Interviewer: What surface does this antibody Fv cover on its target, the mannitol-specific phosphotransferase enzyme IIA component from Bacillota?

The target sequence is: MVKEGIRLGQAPVSKEEAIQAAGELLHELGYVDESYVDAMQEREKLITTYMGMGVAIPHGTSQAKGTVKKTGIVFLQYPQGVDFGDEKAQLVFGIAGIGEEHLNLLAKICEALEDEEVLEKMKTTDDLDWVMERLS

The starting Fv is: VH: EVQLVESGGGLVQPGGSLRLSCAASGFNFEMYAMNWVRQAPGKGLEWVGQINIKANSYTTHYAESVKGRFTISRDDSKNSLYLQMNSLKTEDTAVYYCARNFAGLPGIIDYWGQGTTVTVSS VL: DIVMTQTPLSLSVTPGQPASISCKSSQSLEDSKIGISLNWVLQKPGQSPQRLIYEVSNRVSGVPDRFSGSGSGTDFTLKISRVEAEDVGVYYCMQDLPPKTFGQGTKLEIK

A model of the two together, with the target as the first chain:
Amino acid sequence: MVKEGIRLGQAPVSKEEAIQAAGELLHELGYVDESYVDAMQEREKLITTYMGMGVAIPHGTSQAKGTVKKTGIVFLQYPQGVDFGDEKAQLVFGIAGIGEEHLNLLAKICEALEDEEVLEKMKTTDDLDWVMERLS
Amino acid sequence: EVQLVESGGGLVQPGGSLRLSCAASGFNFEMYAMNWVRQAPGKGLEWVGQINIKANSYTTHYAESVKGRFTISRDDSKNSLYLQMNSLKTEDTAVYYCARNFAGLPGIIDYWGQGTTVTVSS
Amino acid sequence: DIVMTQTPLSLSVTPGQPASISCKSSQSLEDSKIGISLNWVLQKPGQSPQRLIYEVSNRVSGVPDRFSGSGSGTDFTLKISRVEAEDVGVYYCMQDLPPKTFGQGTKLEIK
Repeated sequence: MVKEGIRLGQAPVSKEEAIQAAGELLHELGYVDESYVDAMQEREKLITTYMGMGVAIPHGTSQAKGTVKKTGIVFLQYPQGVDFGDEKAQLVFGIAGIGEEHLNLLAKICEALEDEEVLEKMKTTDDLDWVMERLS
Repeated sequence: EVQLVESGGGLVQPGGSLRLSCAASGFNFEMYAMNWVRQAPGKGLEWVGQINIKANSYTTHYAESVKGRFTISRDDSKNSLYLQMNSLKTEDTAVYYCARNFAGLPGIIDYWGQGTTVTVSS
Repeated sequence: DIVMTQTPLSLSVTPGQPASISCKSSQSLEDSKIGISLNWVLQKPGQSPQRLIYEVSNRVSGVPDRFSGSGSGTDFTLKISRVEAEDVGVYYCMQDLPPKTFGQGTKLEIK
């Protein structure tokens, strides 16, 4: 994860807008083609990518694997939360990738967030260096 | 470290009931869909059922062989998965494994417990 | 239910030789937009099952590169380029579309 892929302190938006912003950041950083962003919206409609505890992991459908240029993750923090149905997500991780690299990145994120104090601080912190250290 | 510990197995007569538990630790349990998988003596693995996370309304799915007789539930506050088995048959004799779905990908089992043995016999 | 058919059901292999296990599904597993729902699981003697390969071809961390998975549609293959003594056990393919189903298992033994 790179510092340019992290957006802290984002104002509240809709679920669709949060997924769009994550996808556009993935595209801006060269991880995906623009069409991957639409695939992320389609993927959320199948089964929500919200995981609980304020964490969502928007990513594209399997059919969109050909639009991924390189594996990467972006992080958008919404301290007030984005409605993902019955609950709000404060931690929105946009994920580009396939196979082992994708799952390894996700596993590292989940491991970093196992500590509930870290998880809760991640929802509201403005300390980019601290975020980078925890998610690297 | 991820740990899944099954308990509640034992000897029961056909037509009886039994409740299995799985205690989870070392991960944020409420973020993972959970499965029961069984293995009859000398046989292969058979998926029993799954319960999804709260974000997916705790939706359950069952193998046809157990549908209507078994109920999967979870208590996220206790990091616990349950299997209520009713109307037990001799063919339900097996080691029962608690199994975790990889985070955010409800179709991938990544960790397995040690199993608890259920014997259904007269 | 999607039926998973493994062949062979038993393999006896001289150490250092290759092994190949076939898994066929009764319908295409590429119907899922969430991912290709084909995994390989290994159960070593006296142990709980452990995952080996997920999403057709992706090795789990710590799995040696002599293991490879391939396939699409209804036809999938697990290959071991050079079998070692530690590879003994029963190999299962599994599809993740509910109701999830396993193949019958392939018992790998050393000659």

Designer: It covers a methionine-rich loop and neighboring helices. The heavy chain lies over target Y50, M51, M53 and V55, the light chain meets target R43, L46, I47 and S62, and both reach target L103. Numbering runs sequentially along each chain. All structures and binding effects here are model predictions, not experimental findings.

Interviewer: With the starting design as the template, what does heavy-chain M31Y+K54H do to target engagement?

Designer: Heavy-chain M31 rests on target M51, M53 and V55, and heavy-chain K54 forms a salt bridge with target E87. Predicted engagement is far weaker, with no reliable pose. Crowding the loop or losing the charge pair could be responsible.

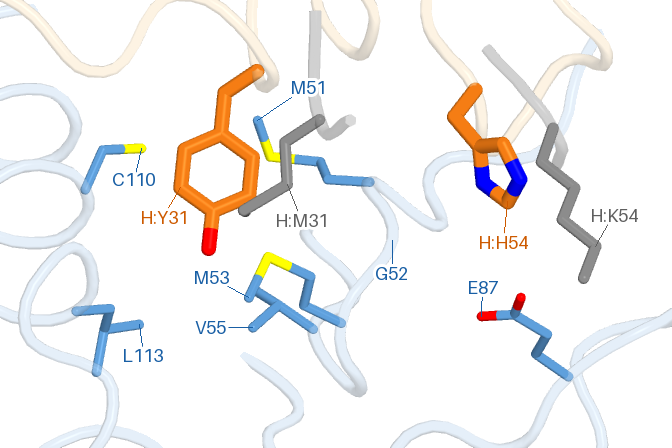
Heavy-chain M31Y+K54H, with old side chains gray, new ones orange, and target residues including M51, M53, V55 and E87 blue. In every panel, a dashed line is a polar contact in that particular model; the text goes by what most predictions agree on, which may be fewer bonds.

Interviewer: How does heavy-chain E30S + light-chain I34Y+N58S look for binding?

Designer: Heavy-chain E30 touches target M53, light-chain I34 sits against target R43, L46 and I47, and light-chain N58 hydrogen-bonds to the backbone of target E100. Very poor: predicted binding deteriorates sharply. The mutant has no dependable placement, so I cannot single out a cause.

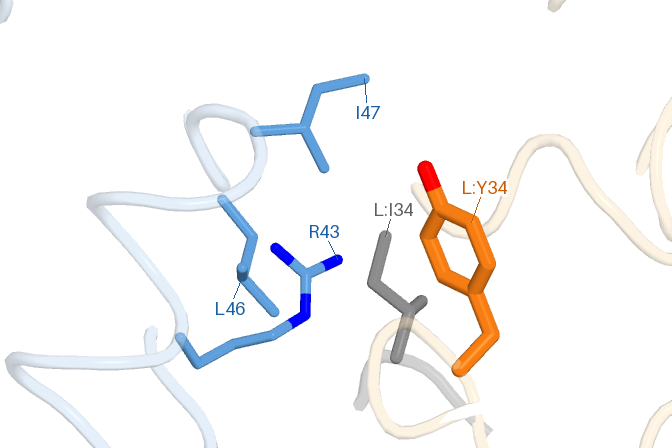
Light-chain I34Y beside target R43, L46 and I47.

Interviewer: Is heavy-chain N56Q worse at binding than the template?

Designer: This CDR-H2 asparagine only grazes target I47 and T48. No, predicted binding is about equivalent, and the template stays. The longer glutamine reaches target I47 and hydrogen-bonds to the backbone of target T48, but heavy-chain F102 loses target L106, perhaps offsetting the gain.

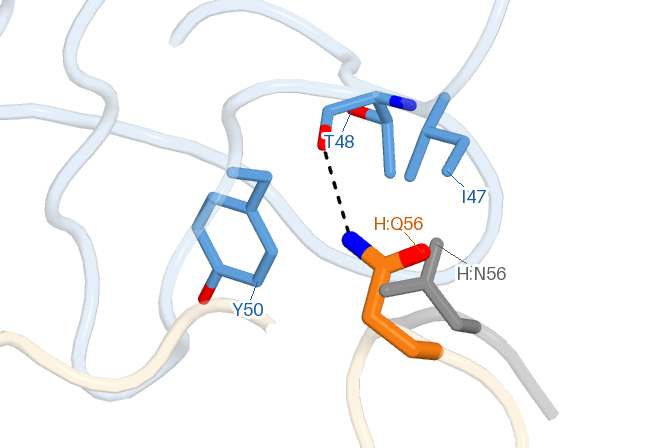
Heavy-chain N56Q with target I47, T48 and Y50.

Interviewer: Predict the consequence of heavy-chain G104D+L105H.

Designer: In CDR-H3, G104 skims target M51, I57 and H59, while L105 leans on target L103. Engagement is expected to weaken. Histidine keeps that leucine contact, aspartate finds no steady partner, and light-chain K33 loses a backbone hydrogen bond with target S62. A charge may be costly beside this largely nonpolar patch.

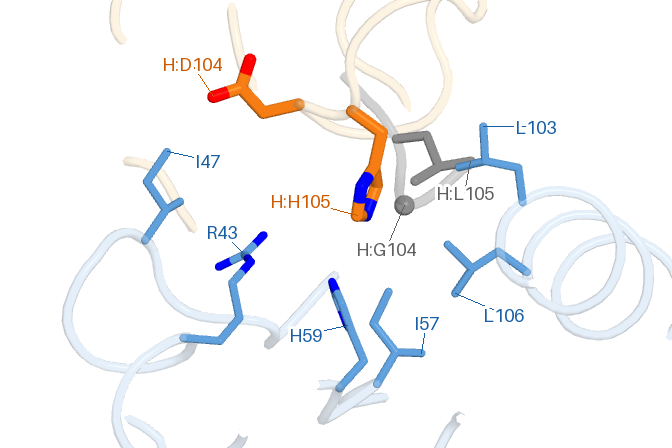
Heavy-chain G104D+L105H near target I57, H59 and L103, with the old binder overlaid on the new pose.

Interviewer: How does light-chain K33L look?

Designer: This CDR-L1 lysine contacts target L46, T61 and Q63, and its backbone hydrogen-bonds with target S62. Promising: predicted binding improves, and this becomes the template. Leucine settles against target R43 and I47, light-chain D31 gains a backbone hydrogen bond to target S62, and heavy-chain L105 reaches target L106. An uncharged, nonpolar side chain plausibly suits an arginine and isoleucine patch better than lysine does.

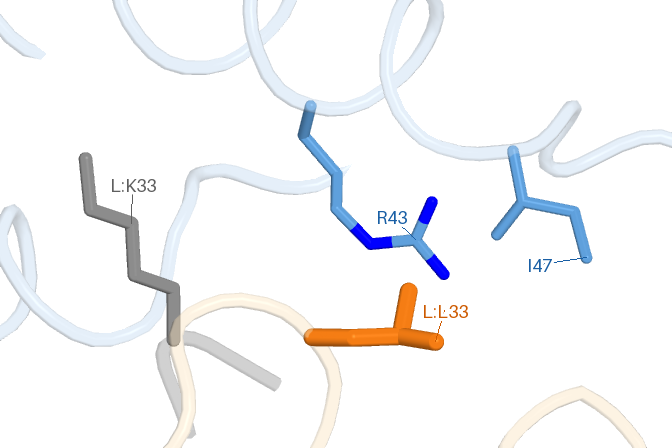
Light-chain K33L near target R43 and I47, with the old binder overlaid on the new pose.

Interviewer: Does heavy-chain E30A+I53W + light-chain N58R bind worse than the template?

Designer: The old residues touch target M53, M51 and E100, respectively. Yes, it is predicted to be far worse. Tryptophan adds a hydrogen bond to the backbone of target Y50, but the pose shifts and light-chain L33 loses target R43 and I47. The added bulk may disturb the wider fit.

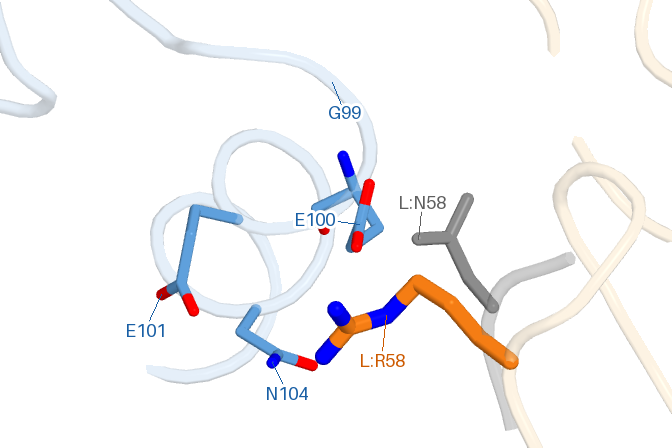
Light-chain N58R with target G99, E100, E101 and N104.

Interviewer: What do you predict for heavy-chain E30K?

Designer: This CDR-H1 glutamate lies against target M53. Computed engagement is much weaker, and no trustworthy pose emerges. The charge reversal may matter, although the methionine contact does not explain so large an effect.

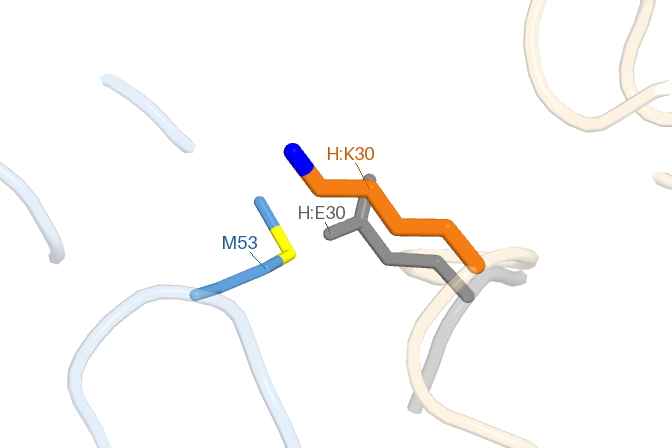
Heavy-chain E30K near target M53, with the mutant overlaid on the earlier pose.

Interviewer: What is the outlook for heavy-chain N56G + light-chain N58I?

Designer: In this template, those asparagines touch target I47 and E100, respectively. Very poor: modelled binding falls steeply, leaving the placement uncertain. Glycine might loosen CDR-H2, or isoleucine might sit badly beside the acidic residue.

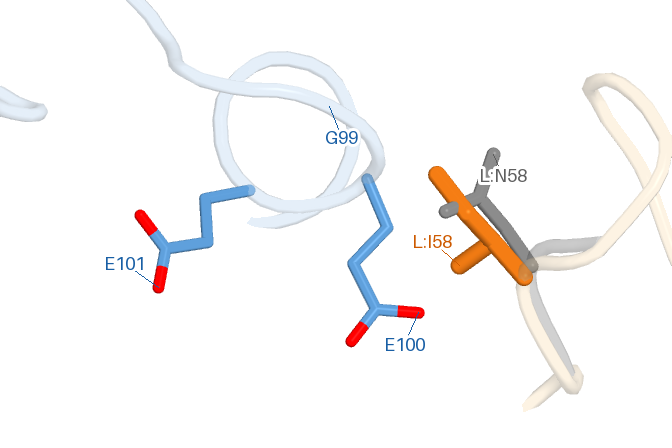
Light-chain N58I near target G99, E100 and E101, with the mutant overlaid on the earlier pose.

Interviewer: Is heavy-chain N28D+G104T + light-chain S32R worse than the template?

Designer: Heavy-chain N28 touches target M53 and E114 and hydrogen-bonds to the backbone of target L113. Heavy-chain G104 brushes the surface around target H59, and light-chain S32 hydrogen-bonds with target S62 and Q63. Yes, predicted binding is far worse, without a credible pose. One possibility is that aspartate, lacking asparagine's hydrogen-bond donor, also repels target E114.

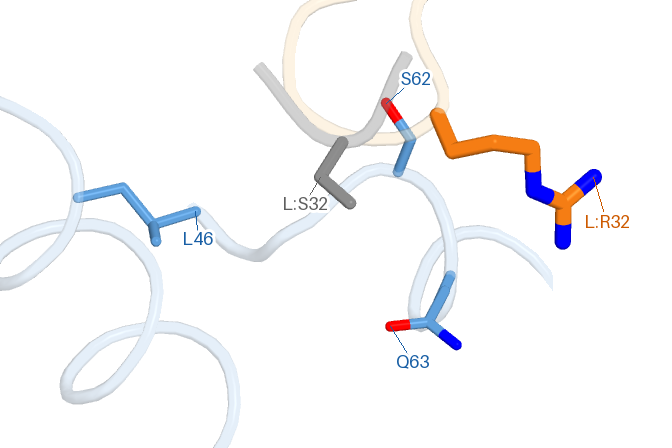
Light-chain S32R beside target L46, S62 and Q63.

Interviewer: Predict the effect of heavy-chain F102I+L105H.

Designer: Both CDR-H3 residues contact target L103 and L106, and the phenylalanine also meets target A107. Engagement is expected to strengthen, and this mutant becomes the template. Isoleucine makes no lasting contact, histidine retains target L103, and heavy-chain A103 gains target C110. The loop may sit more comfortably, but the contacts hardly explain the gain. Heavy-chain L105H succeeding here makes its earlier partner, G104D, more suspect.

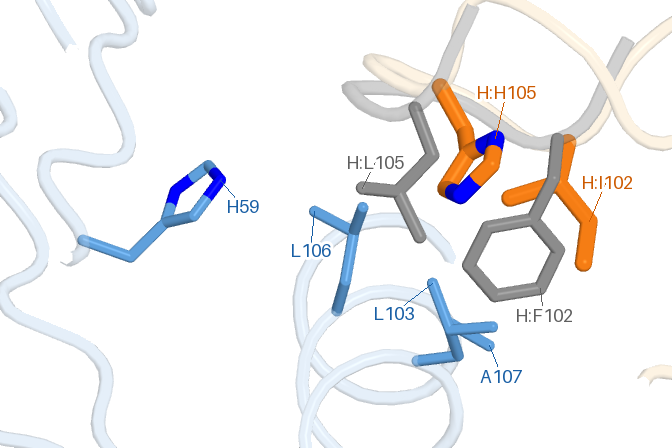
Heavy-chain F102I+L105H with target H59, L103, L106 and A107.

Interviewer: How does heavy-chain I109M + light-chain S32D+I36H look?

Designer: Only light-chain S32 has a steady contact, through backbone hydrogen bonds with target S62. Promising: modelled binding improves, and all three mutations enter the template. None of the new residues holds the target steadily, yet light-chain D31 and L33 gain hydrogen bonds with target S62, while some contacts elsewhere lapse. The benefit may come indirectly from reshaping CDR-L1.

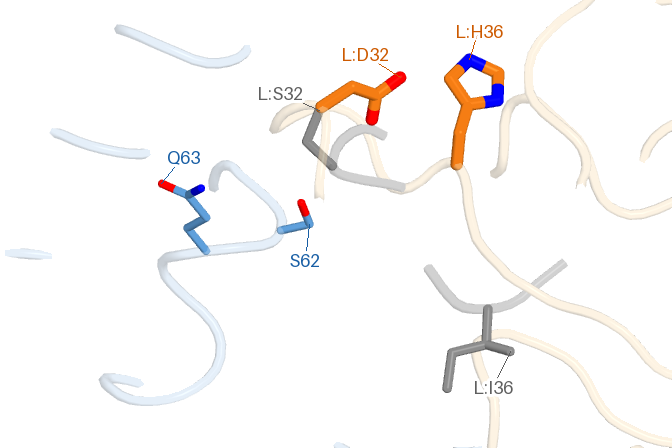
Light-chain S32D+I36H near target S62 and Q63.

Interviewer: Is heavy-chain G104V + light-chain I34L+K100Y a worse binder than the template?

Designer: Heavy-chain G104 grazes target I57, H59 and L106, light-chain I34 rests on target R43, L46 and I47, and light-chain K100, in CDR-L3, has no stable partner. No, it is predicted to be about equivalent, so the template stays. Leucine preserves isoleucine's contacts, and tyrosine remains unengaged. Valine meets target T49, M51, H59 and L106, so extra contact need not bring a net gain.

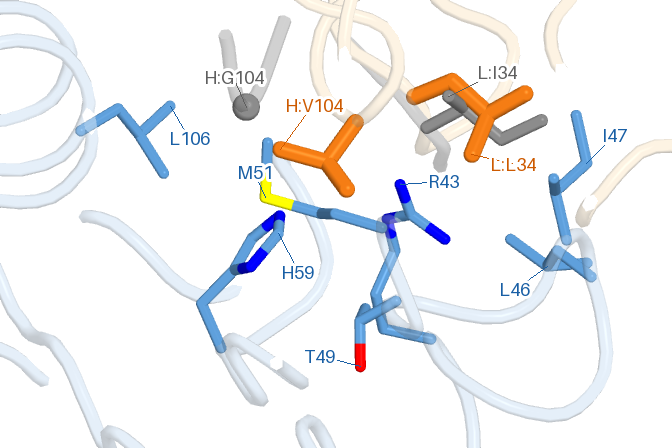
Heavy-chain G104V + light-chain I34L with target R43, L46, I47, M51 and H59.

Interviewer: What follows for engagement from heavy-chain A103L + light-chain I34Q+R59D?

Designer: Heavy-chain A103 lightly touches target M51, L103, L106 and C110, light-chain I34 covers target R43, L46 and I47, and light-chain R59 skims target E100. Predicted engagement is far weaker. Leucine presses against target M51, L106 and C110, while glutamine trades isoleucine's packing for a backbone hydrogen bond to target S62. Losing that nonpolar cover is a plausible cause, though it is not isolated.

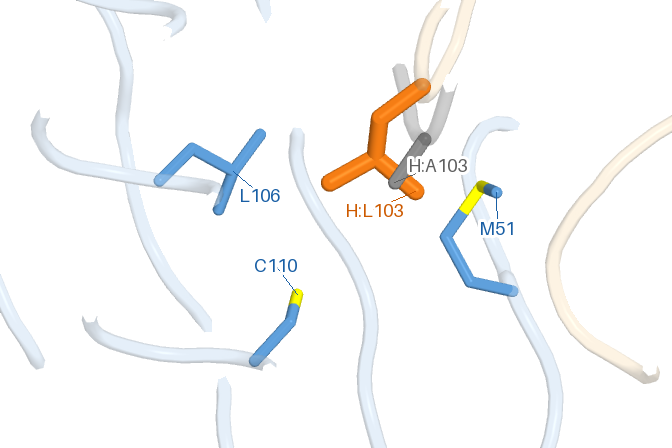
Heavy-chain A103L with target M51, L106 and C110.

Interviewer: How does light-chain D31N+S61Y look?

Designer: Light-chain D31 hydrogen-bonds to target S62, and light-chain S61, in CDR-L2, brushes target E100 and N104. Poor: computed binding deteriorates. Neither replacement keeps a steady contact. Aspartate may accept the target serine's hydrogen bond better than asparagine does, though the tyrosine could also contribute.

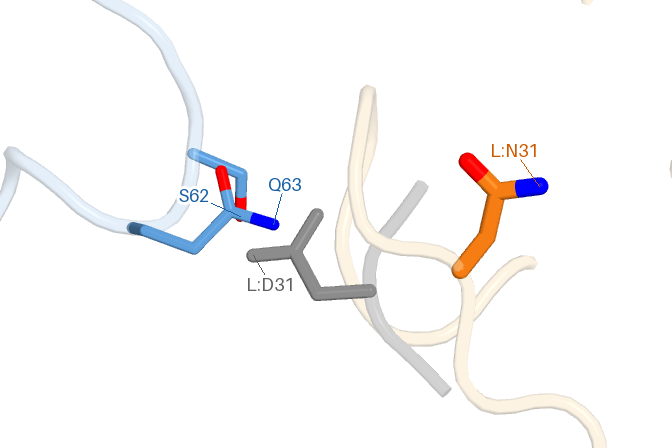
Light-chain D31N beside target S62 and Q63.

Interviewer: Is heavy-chain G104F worse than the template?

Designer: The glycine just reaches target I57, H59 and L106. Yes, predicted binding is worse, even though phenylalanine contacts those residues plus target T49 and M51. Accommodating the ring may strain CDR-H3, whereas the smaller valine appears tolerable.

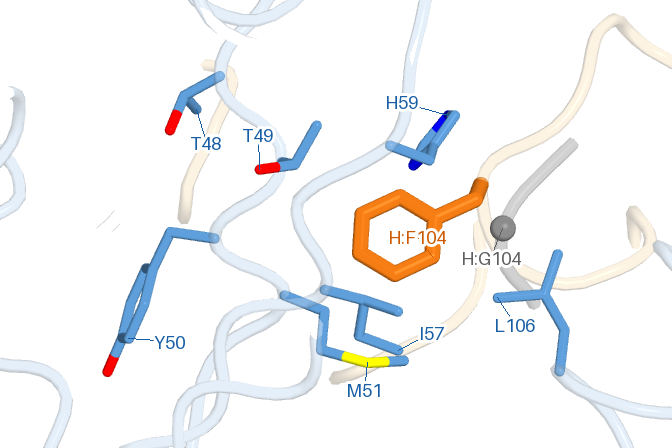
Heavy-chain G104F with target T49, M51, I57, H59 and L106.

Interviewer: Predict the consequence of heavy-chain E30Y.

Designer: The glutamate still touches target M53. Engagement is expected to weaken. Tyrosine covers target G52 and M53, but heavy-chain N28 and M31 lose target M53 and pick up target C110, and the hydrogen bond to target L113 disappears. Together with the lysine mutant, this suggests that glutamate helps position CDR-H1.

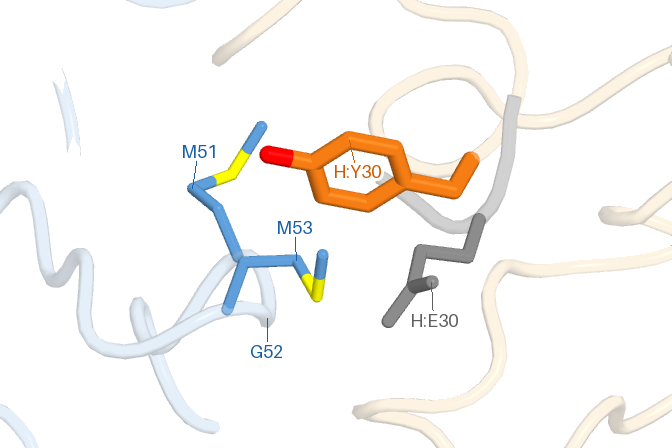
Heavy-chain E30Y with target M51, G52 and M53.

Interviewer: Which design comes out best overall?

Designer: The one carrying heavy-chain F102I+L105H+I109M + light-chain S32D+K33L+I36H. It is predicted to bind far better than the start, with a confidently modelled interface.

Its sequence is: VH: EVQLVESGGGLVQPGGSLRLSCAASGFNFEMYAMNWVRQAPGKGLEWVGQINIKANSYTTHYAESVKGRFTISRDDSKNSLYLQMNSLKTEDTAVYYCARNIAGHPGIMDYWGQGTTVTVSS VL: DIVMTQTPLSLSVTPGQPASISCKSSQSLEDDLIGHSLNWVLQKPGQSPQRLIYEVSNRVSGVPDRFSGSGSGTDFTLKISRVEAEDVGVYYCMQDLPPKTFGQGTKLEIK

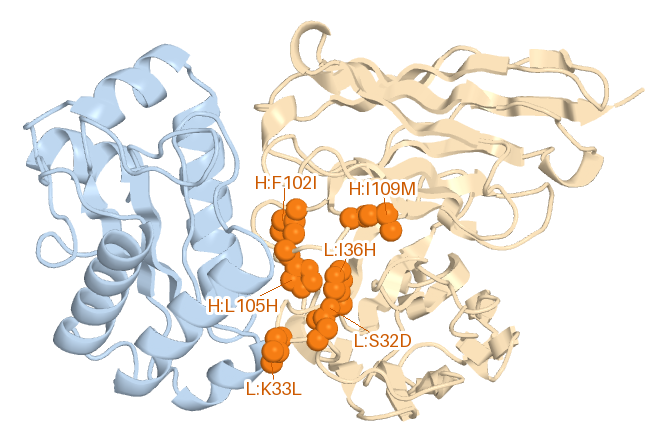
The whole final complex, with the target pale blue, the binder pale orange, and side chains that differ from the start as orange spheres.

Interviewer: What does this target want from a binder?

Designer: The predictions favor nonpolar side chains at heavy-chain M31, I53 and A55 over the target's Y50 to V55 loop. Around them, they favor glutamate at heavy-chain 30, a hydrogen-bond donor at heavy-chain N28 for the backbone of target L113, and a positive charge at heavy-chain K54 for target E87.

They also favor aliphatic residues at light-chain 33 and 34 against the patch around target L46, and an acceptor at light-chain D31 for target S62. Light-chain Y54 lies on target E100 and L103, and light-chain E55 pairs with target K65. Several of these preferences rest only on contacts or combined mutations.

The predictions disfavor lysine or tyrosine at heavy-chain 30 and phenylalanine at heavy-chain 104. Less certainly, they argue against aspartate at heavy-chain 104, polar residues at light-chain 34, and replacing light-chain N58. Overall, they favor modest side chains that let the loops sit well over larger ones that merely touch more of the target.